Engineer: The target is a putative aminodeoxychorismate lyase from Schizosaccharomyces pombe: MEESNLFETTLYDGELFLLPSHLQRMKASAKSLGYSWPGEQYIENKLREAVQDTSMARVRWELSKAGDVTVQIVPIQTLEKAPYTLILDKQPSSTEKNPSCINKMTNRAIYIEAMNRNDAQYSKAQDVLLYNHQGFVTEATIFNVAFHRNGQWITPSLKHGLLSGTMRKNLLENGSIHEDDKGLLQKDNLKNGEQVLLFNSFRKVCKGVLIIQPEKACELLKKKDSSEKLS

The starting design is a 67-residue minibinder: MTLEEVERLIAEMERKVMSGDLTTEEFQRRRRRFVRALRAAPGISEETREELRQEADFLEDAFAAQH

Here is the predicted structure of the unmutated complex.
């Protein structure tokens, strides 16, 4: 029995940000995975009822395979953006084969495992950048990403296995980012310390810095003679 | 309620988020407990309260899985 629900999360600030795109994404996943679809208007009505007494909130809703919709909101007073640290994953992930990466599903195991193996902490504004077995960059665990190349911000192609983010779609449509159709975004082409953009429908666009962890070369090579070049 | 107890609550929340087993109902219950504890803790500077609140907001992003 499949336990995963489909889900969506967005910002409410008097409007449900990118709601048509969120509903279209959930509907497409429901059709693809055989979930009962209760209709866009039904879902929208439940969302508007849930937020009617707040001016700003995080809004999350889930769709079960049987078509049951549940809504949770967290009222917020301000939405601040803080820079993230984006840590390149130590190993590849088979994102292109995992339904929980192509669809937004409550089974998050692949992302949680990536965070854990890299010792990353969400509470410290850290995330992990995944790449597939062919070496192509895909996404962070809770963001789509973009890198600056040749005068443009480019984002990984969906063909490499990643969620088609609603904010990603918005930024592509308005020309702020471009899809990486030349395959420039590969694990081996990244530079430690480079600026990244991280985006989703709640935080919109955040800045980040890519960190490529050293391979622990010191644990293999030289003993404790690290005094030579430090300061 | 002390700063150390508040910090323990948020660390426990993070551990649970990172376990992958947390239901929405349990996450929200833990978040409410944290918020009450943070509000009730005496002697915590406003700067420290904001830092802890922001850590909880980051954990909520993770639980809500924002793409």
């Amino acid at each position: 029995m499949e336990e995963s629900n489909l889900f969506e999360t967005t910002l409410y600030d008097g409007e449900l940000f990118l709601l048509p795109s969120h509903l279209q994404r959930m509907k497409a996943s429901a059709k693809s995975l055989g979930y009962s679809w209760p209709g866009e208007q039904y879902i929208e009505n439940k969302l508007r009822e849930a937020v009617q007494d707040t001016s700003m909130a995080r809004v999350r809703w889930e769709l079960s395979k049987a078509g049951d919709v549940t809504v949770q909101i967290v009222p917020i007073q301000t939405l601040e953006k803080a820079p993230y640290t984006l840590i390149l994953d130590k190993q590849p992930s088979s994102t292109e084969k995992n339904p929980s990466c192509i669809n937004k599903m409550t089974n998050r195991a692949i992302y949680i495992e990536a965070m854990n193996r890299n010792d990353a902490q969400y509470s410290k504004a850290q995330d992990v950048l995944l790449y597939n077995h062919q070496g192509f960059v895909t996404e962070a665990t809770i963001f789509n990403v973009a890198f600056h190349r040749n005068g443009q911000w480019i984002t990984p192609s969906l063909k490499h296995g990643l969620l088609s983010g609603t904010m990603r779609k918005n930024l592509l449509e308005n020309g702020s980012i471009h899809e990486d159709d030349k395959g420039l975004l590969q694990k081996d082409n990244l530079k430690n310390g480079e600026q990244v953009l991280l985006f989703n429908s709640f935080r919109k666009v955040c800045k980040g810095v890519l960190i490529i962890q050293p391979e622990k070369a010191c644990e293999l090579l030289k003993k404790k003679d690290s005094s030579e070049k430090l300061s | 309620m002390t700063l150390e107890e508040v910090e323990r609550l948020i660390a426990e929340m993070e551990r649970k988020v990172m376990s992958g087993d947390l239901t929405t109902e349990e996450f929200q219950r833990r978040r409410r407990r944290f918020v009450r504890a943070l509000r009730a803790a005496p002697g915590i500077s406003e700067e420290t309260r904001e830092e802890l609140r922001q850590e909880a907001d980051f954990l909520e992003d993770a639980f809500a899985a924002q793409h």

How does it sit?

Analyst: The structures and binding outcomes here are all computer predictions, not measurements. The binder's third helix supplies most of the interface, running from target Y84 and S123, past R58, toward T9 and I142. Its first helix meets the target's Y122 loop, and its second touches target Q72.

Engineer: Binder E55 forms a salt bridge with target K124, F58 lies against target A82, Y84, S123 and A125, and H67 hydrogen-bonds to target E139 and nearby backbone. How would binding shift with E55->Q, F58->L and H67->F?

Analyst: It would probably not shift, so the start remains the baseline. The salt bridge, the A82 contact and most of histidine's hydrogen bonds go, while F67 still nestles against target I142, F143 and L163. That packing may compensate.

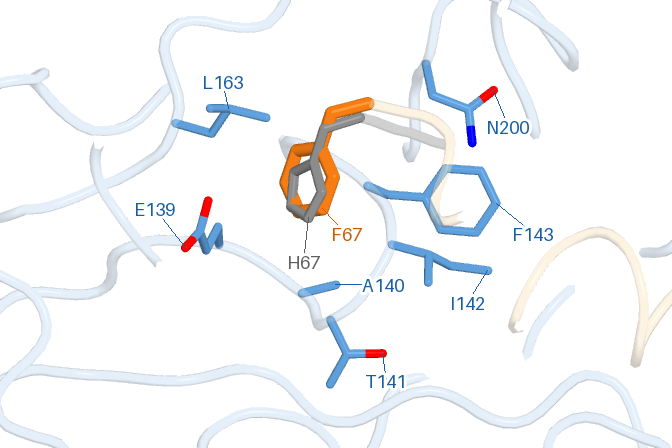
H67->F is shown with the old side chain gray, the new one orange, and target residues including E139, I142 and F143 blue. Throughout, dashed lines are the polar contacts of just the one model drawn; the description keeps to bonds found in a majority of the models.

Engineer: Binder T24 hydrogen-bonds to target E62, and D61 pairs with target R58 and R203. With T24->I and D61->L, would the binder hold on more firmly?

Analyst: No, far less firmly in the prediction, and the baseline stays. No reliable pose emerges. Depriving two arginines of their acidic partner is a plausible cause, though neither substitution is isolated.

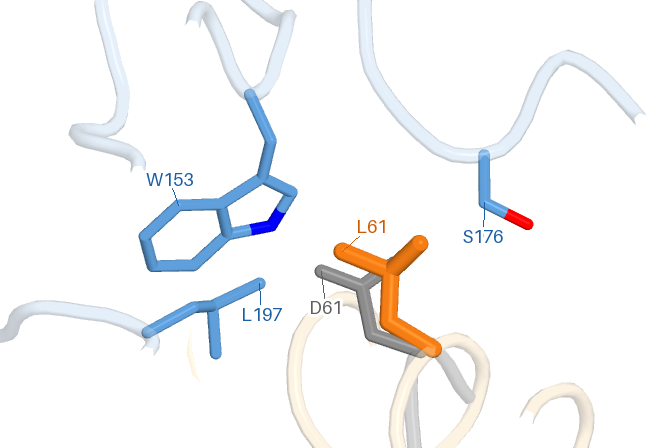
D61->L is shown near target W153, S176 and L197, with the old binder laid onto the new pose.

Engineer: Binder F58 sits by target Y84, and A64 touches target T9. What happens to binding with F58->L and A64->D?

Analyst: It likely goes up slightly, making this the baseline. L58 keeps most of the packing, and D64 gains salt bridges to target R58 and R60. An acid plausibly suits that basic patch, but the two substitutions' effects cannot be separated.

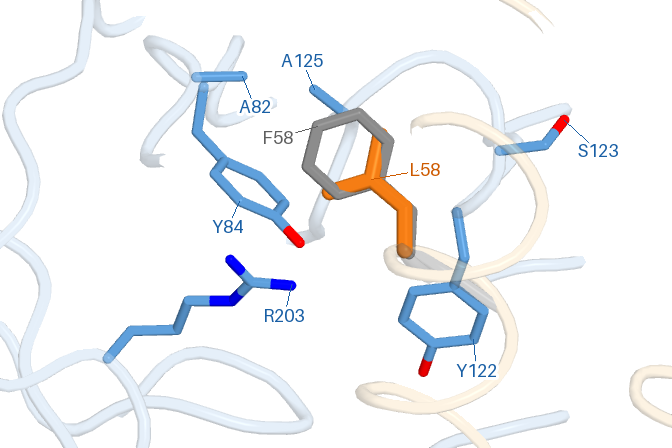
F58->L is shown among target A82, Y84, S123 and A125.

Engineer: Binder M18 rests on target M115 and Y122, A65 on target F7 and R108, and Q66 meets target T9, N200 and F202. Would M18->K, A65->Q and Q66->L mature affinity?

Analyst: Yes, predicted affinity improves, and all three carry forward. K18 hydrogen-bonds to the backbone of target A120, and Q65 to target T9 and K104. L66 settles against target R108, I112, Y122 and I142. The helix end seems better matched, with glutamine facing polar partners and leucine covering a largely hydrophobic patch, though the credit belongs to the set.

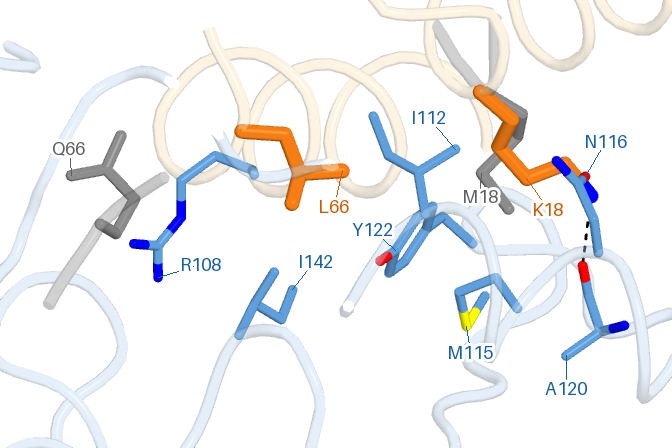
Q66->L and M18->K are shown with target I112, A120, Y122 and I142, the old binder overlaid on the new pose.

Engineer: Binder A62 touches target Y122, L66 occupies that patch, and H67's backbone now bonds to target R60. Would A62->I, L66->E and H67->D make the binder better?

Analyst: Probably not; it looks far worse, and the baseline holds. The binder cannot be placed with confidence. Charge on the hydrophobic patch or crowding at position 62 could be responsible.

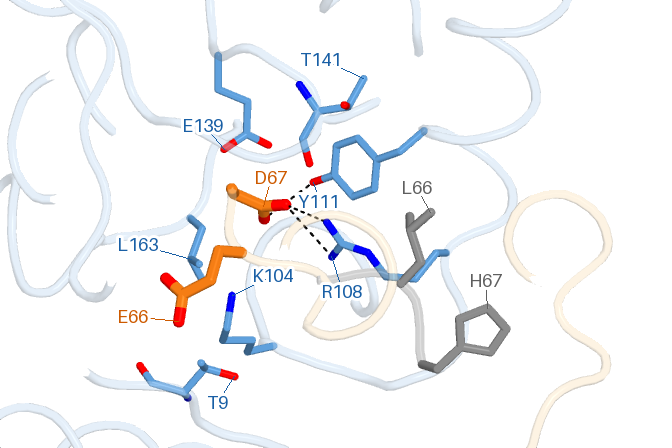
L66->E and H67->D are shown near target K104, R108 and E139, the old binder overlaid on the new pose.

Engineer: Binder Q54 only grazes target E80, K81 and A82. Is Q54->L harmful or helpful?

Analyst: Neither, apparently, so it is not kept. The modelled leucine also just brushes that loop, probably burying too little surface to matter.

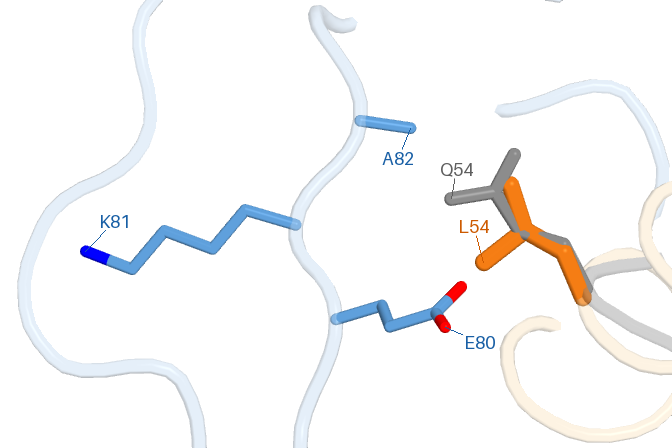
Q54->L is shown beside target E80, K81 and A82.

Engineer: In this baseline, binder T24 hydrogen-bonds to target Q72. How would binding shift with T24->Q?

Analyst: It would probably stay level, leaving the baseline unchanged. Glutamine leans on Q72 without the hydrogen bond, suggesting that bond is worth little.

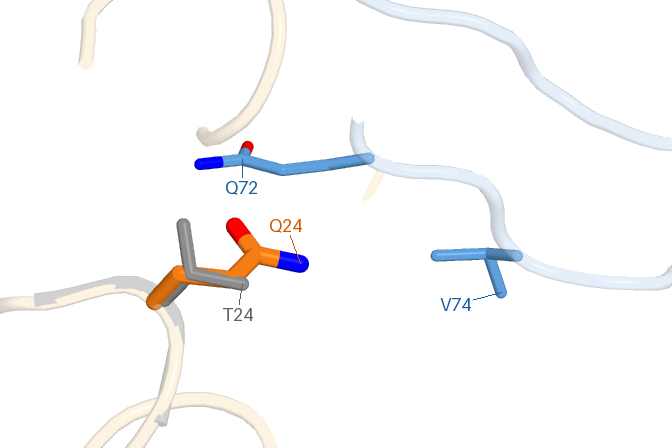
T24->Q is shown with target Q72 and V74.

Engineer: With T24->H at that same contact, would the binder grip more firmly?

Analyst: No, the predicted grip is about as before, and threonine stays. Histidine reaches target R60 as well as Q72, so this position seems to accept different polar side chains without benefit.

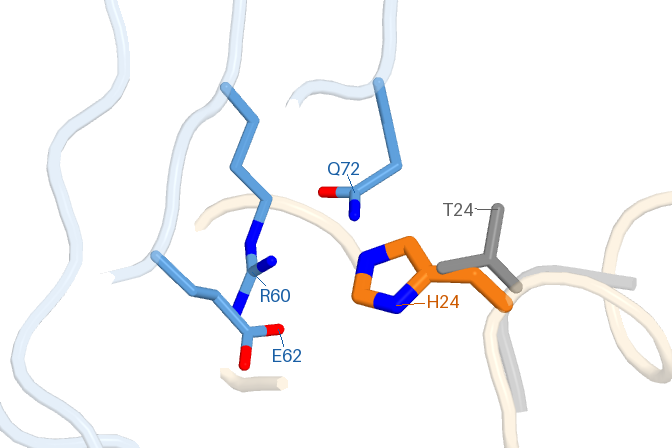
T24->H is shown with target R60, E62 and Q72.

Engineer: Binder K18 contacts target N116, A120 and Y122, T24 bonds to target Q72, and Q54 skims the target's E80 loop. What happens with K18->N, T24->P and Q54->L?

Analyst: Binding likely goes down, so none is kept. N18 retains only its backbone bond to N116, P24 makes no lasting contact, and L54 touches target A82. Since Q54->L alone looks neutral, suspicion falls on asparagine's shorter reach or on proline disturbing the second helix.

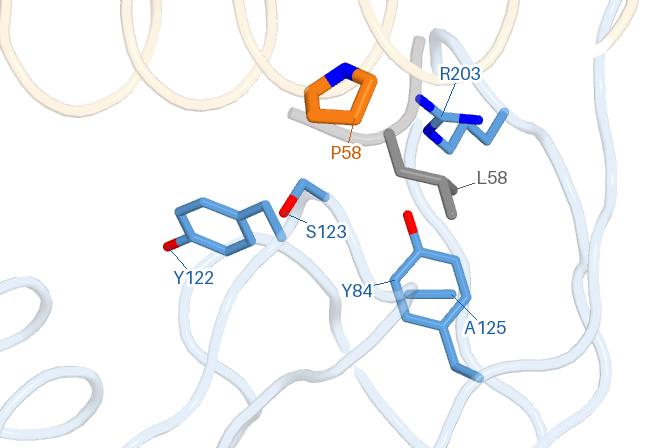
L58->P is shown with target Y84, S123 and A125.

Engineer: Taking a separate variant of the same baseline, one that comes before that trio: binder L58, within the third helix, lies against target Y84, S123 and A125. Would L58->P mature affinity?

Analyst: No, predicted affinity erodes severely, and leucine stays. There is no dependable pose. Proline lacks the backbone hydrogen that a helix needs, so it probably distorts the main binding helix.

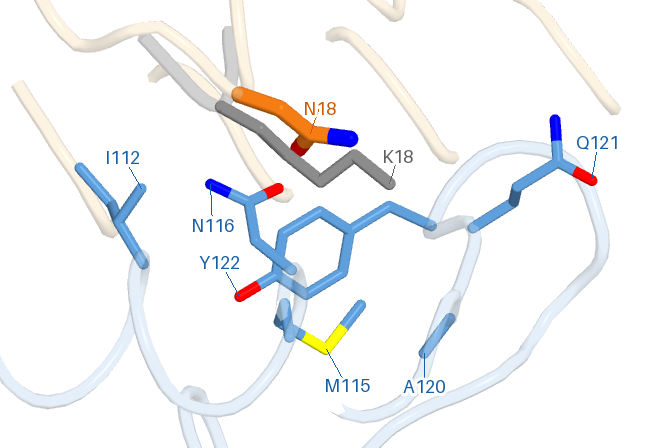
K18->N is shown with target N116, A120 and Y122.

Engineer: Binder E60 touches target V74 and forms a salt bridge with target R58. Would E60->Q make the binder better?

Analyst: Probably, yes, and it joins the baseline. Q60 still rests on R58 but loses the salt bridge and the V74 contact, while binder R31 comes close to the like-charged R58. These contacts do not explain the predicted gain. With binder D61 and D64 already pairing with that arginine, a third acid may be surplus.

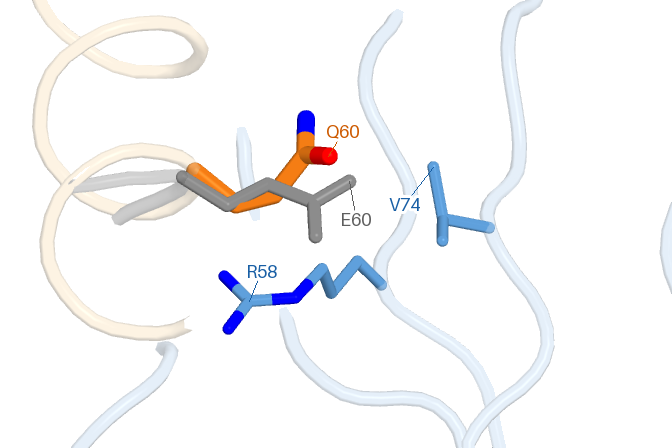
E60->Q is shown beside target R58 and V74.

Engineer: Binder E50 has no consistent contact, and D57's backbone bonds to target R58. Is the pair E50->R and D57->E harmful or helpful?

Analyst: Neither, by prediction, so the baseline stands. R50 gains a salt bridge with target E80, and E57 one with target R58. Such pairs may barely repay the cost of shedding water and fixing flexible side chains.

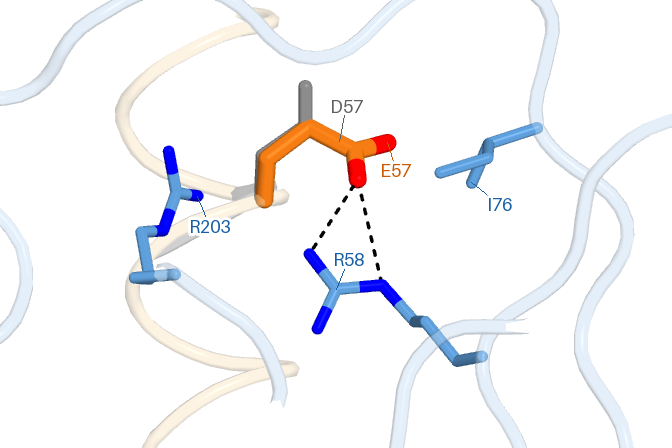
D57->E is shown with target R58, I76 and R203.

Engineer: Binder E14 hydrogen-bonds to the backbone of target Y122 and S123, T24 now hardly reaches target Q72, and L66 covers the patch around target I112. How would binding shift with E14->Q, T24->Q and L66->E?

Analyst: It would likely weaken greatly, and none carries forward. The pose moves: Q14 loses those backbone bonds, Q24 bonds to Q72, and E66 leaves the patch, pairing with target R25 near the like-charged E8. Both variants containing L66->E fare far worse, which suggests this position needs hydrophobicity, although neither isolates it.

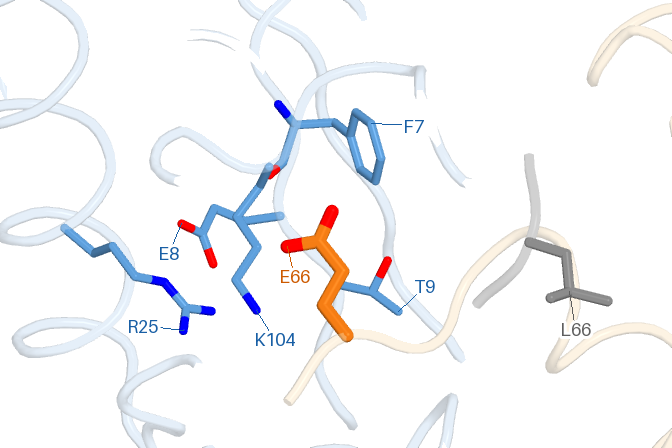
L66->E is shown with target F7, E8, R25 and K104, the old binder overlaid on the new pose.

Engineer: Binder V17 brushes target I112 and Y122, K18 contacts target N116, A120 and Y122, and Q65 bonds to target T9 and K104. With V17->I, K18->N and Q65->A, would the binder hold more firmly?

Analyst: No, it is expected to hold less firmly, so the baseline remains. I17 makes little contact, N18 again loses A120 and Y122, and A65 keeps only a contact with target I142. The lost hydrogen bonds are a likely cause.

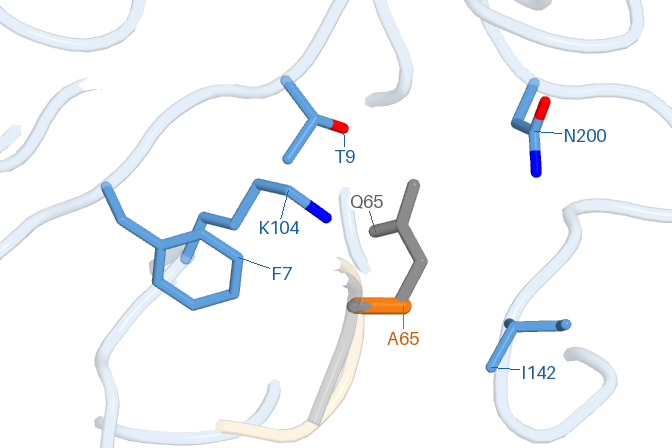
Q65->A is shown with target T9, K104 and I142.

Engineer: Which design comes out best?

Analyst: The one carrying M18->K, F58->L, E60->Q, A64->D, A65->Q and Q66->L, which has a confidently modelled interface and is predicted to bind far better than the start: MTLEEVERLIAEMERKVKSGDLTTEEFQRRRRRFVRALRAAPGISEETREELRQEADLLQDAFDQLH

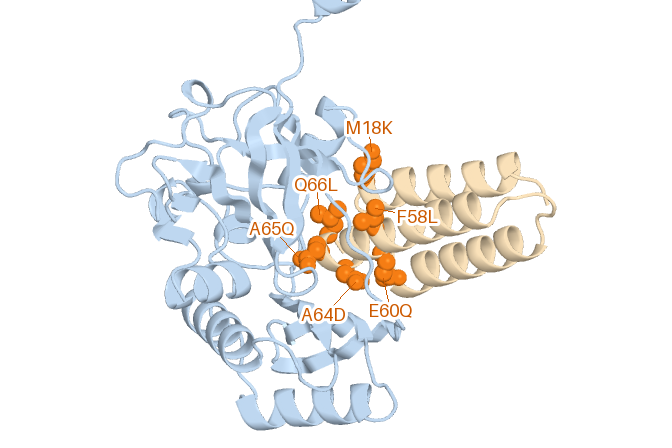
The final complex is shown with the target pale blue, the binder pale orange, and side chains that differ from the start as orange spheres.

Engineer: What does this target want from a binder?

Analyst: The predictions favor an unbroken third helix with two hydrophobic anchors: leucine or phenylalanine at 58 against target Y84, and leucine at 66 against target I112, Y122 and I142. Between them, they favor acids at 61 and 64 facing the target's arginines, neutral glutamine at 60, and glutamine at 65 reaching target T9 and K104. On the first helix, E14 and a long side chain such as K18 engage the target's Y122 loop. Except for Q60, these preferences are inferred from combined substitutions.

Polar swaps at binder position 24, leucine at 54 and extra salt bridges from 50 and 57 appear to offer little. The predictions argue against proline at 58 and, less directly, against an acid at 66, a hydrophobic residue at 61, and shorter side chains at 18 and 65.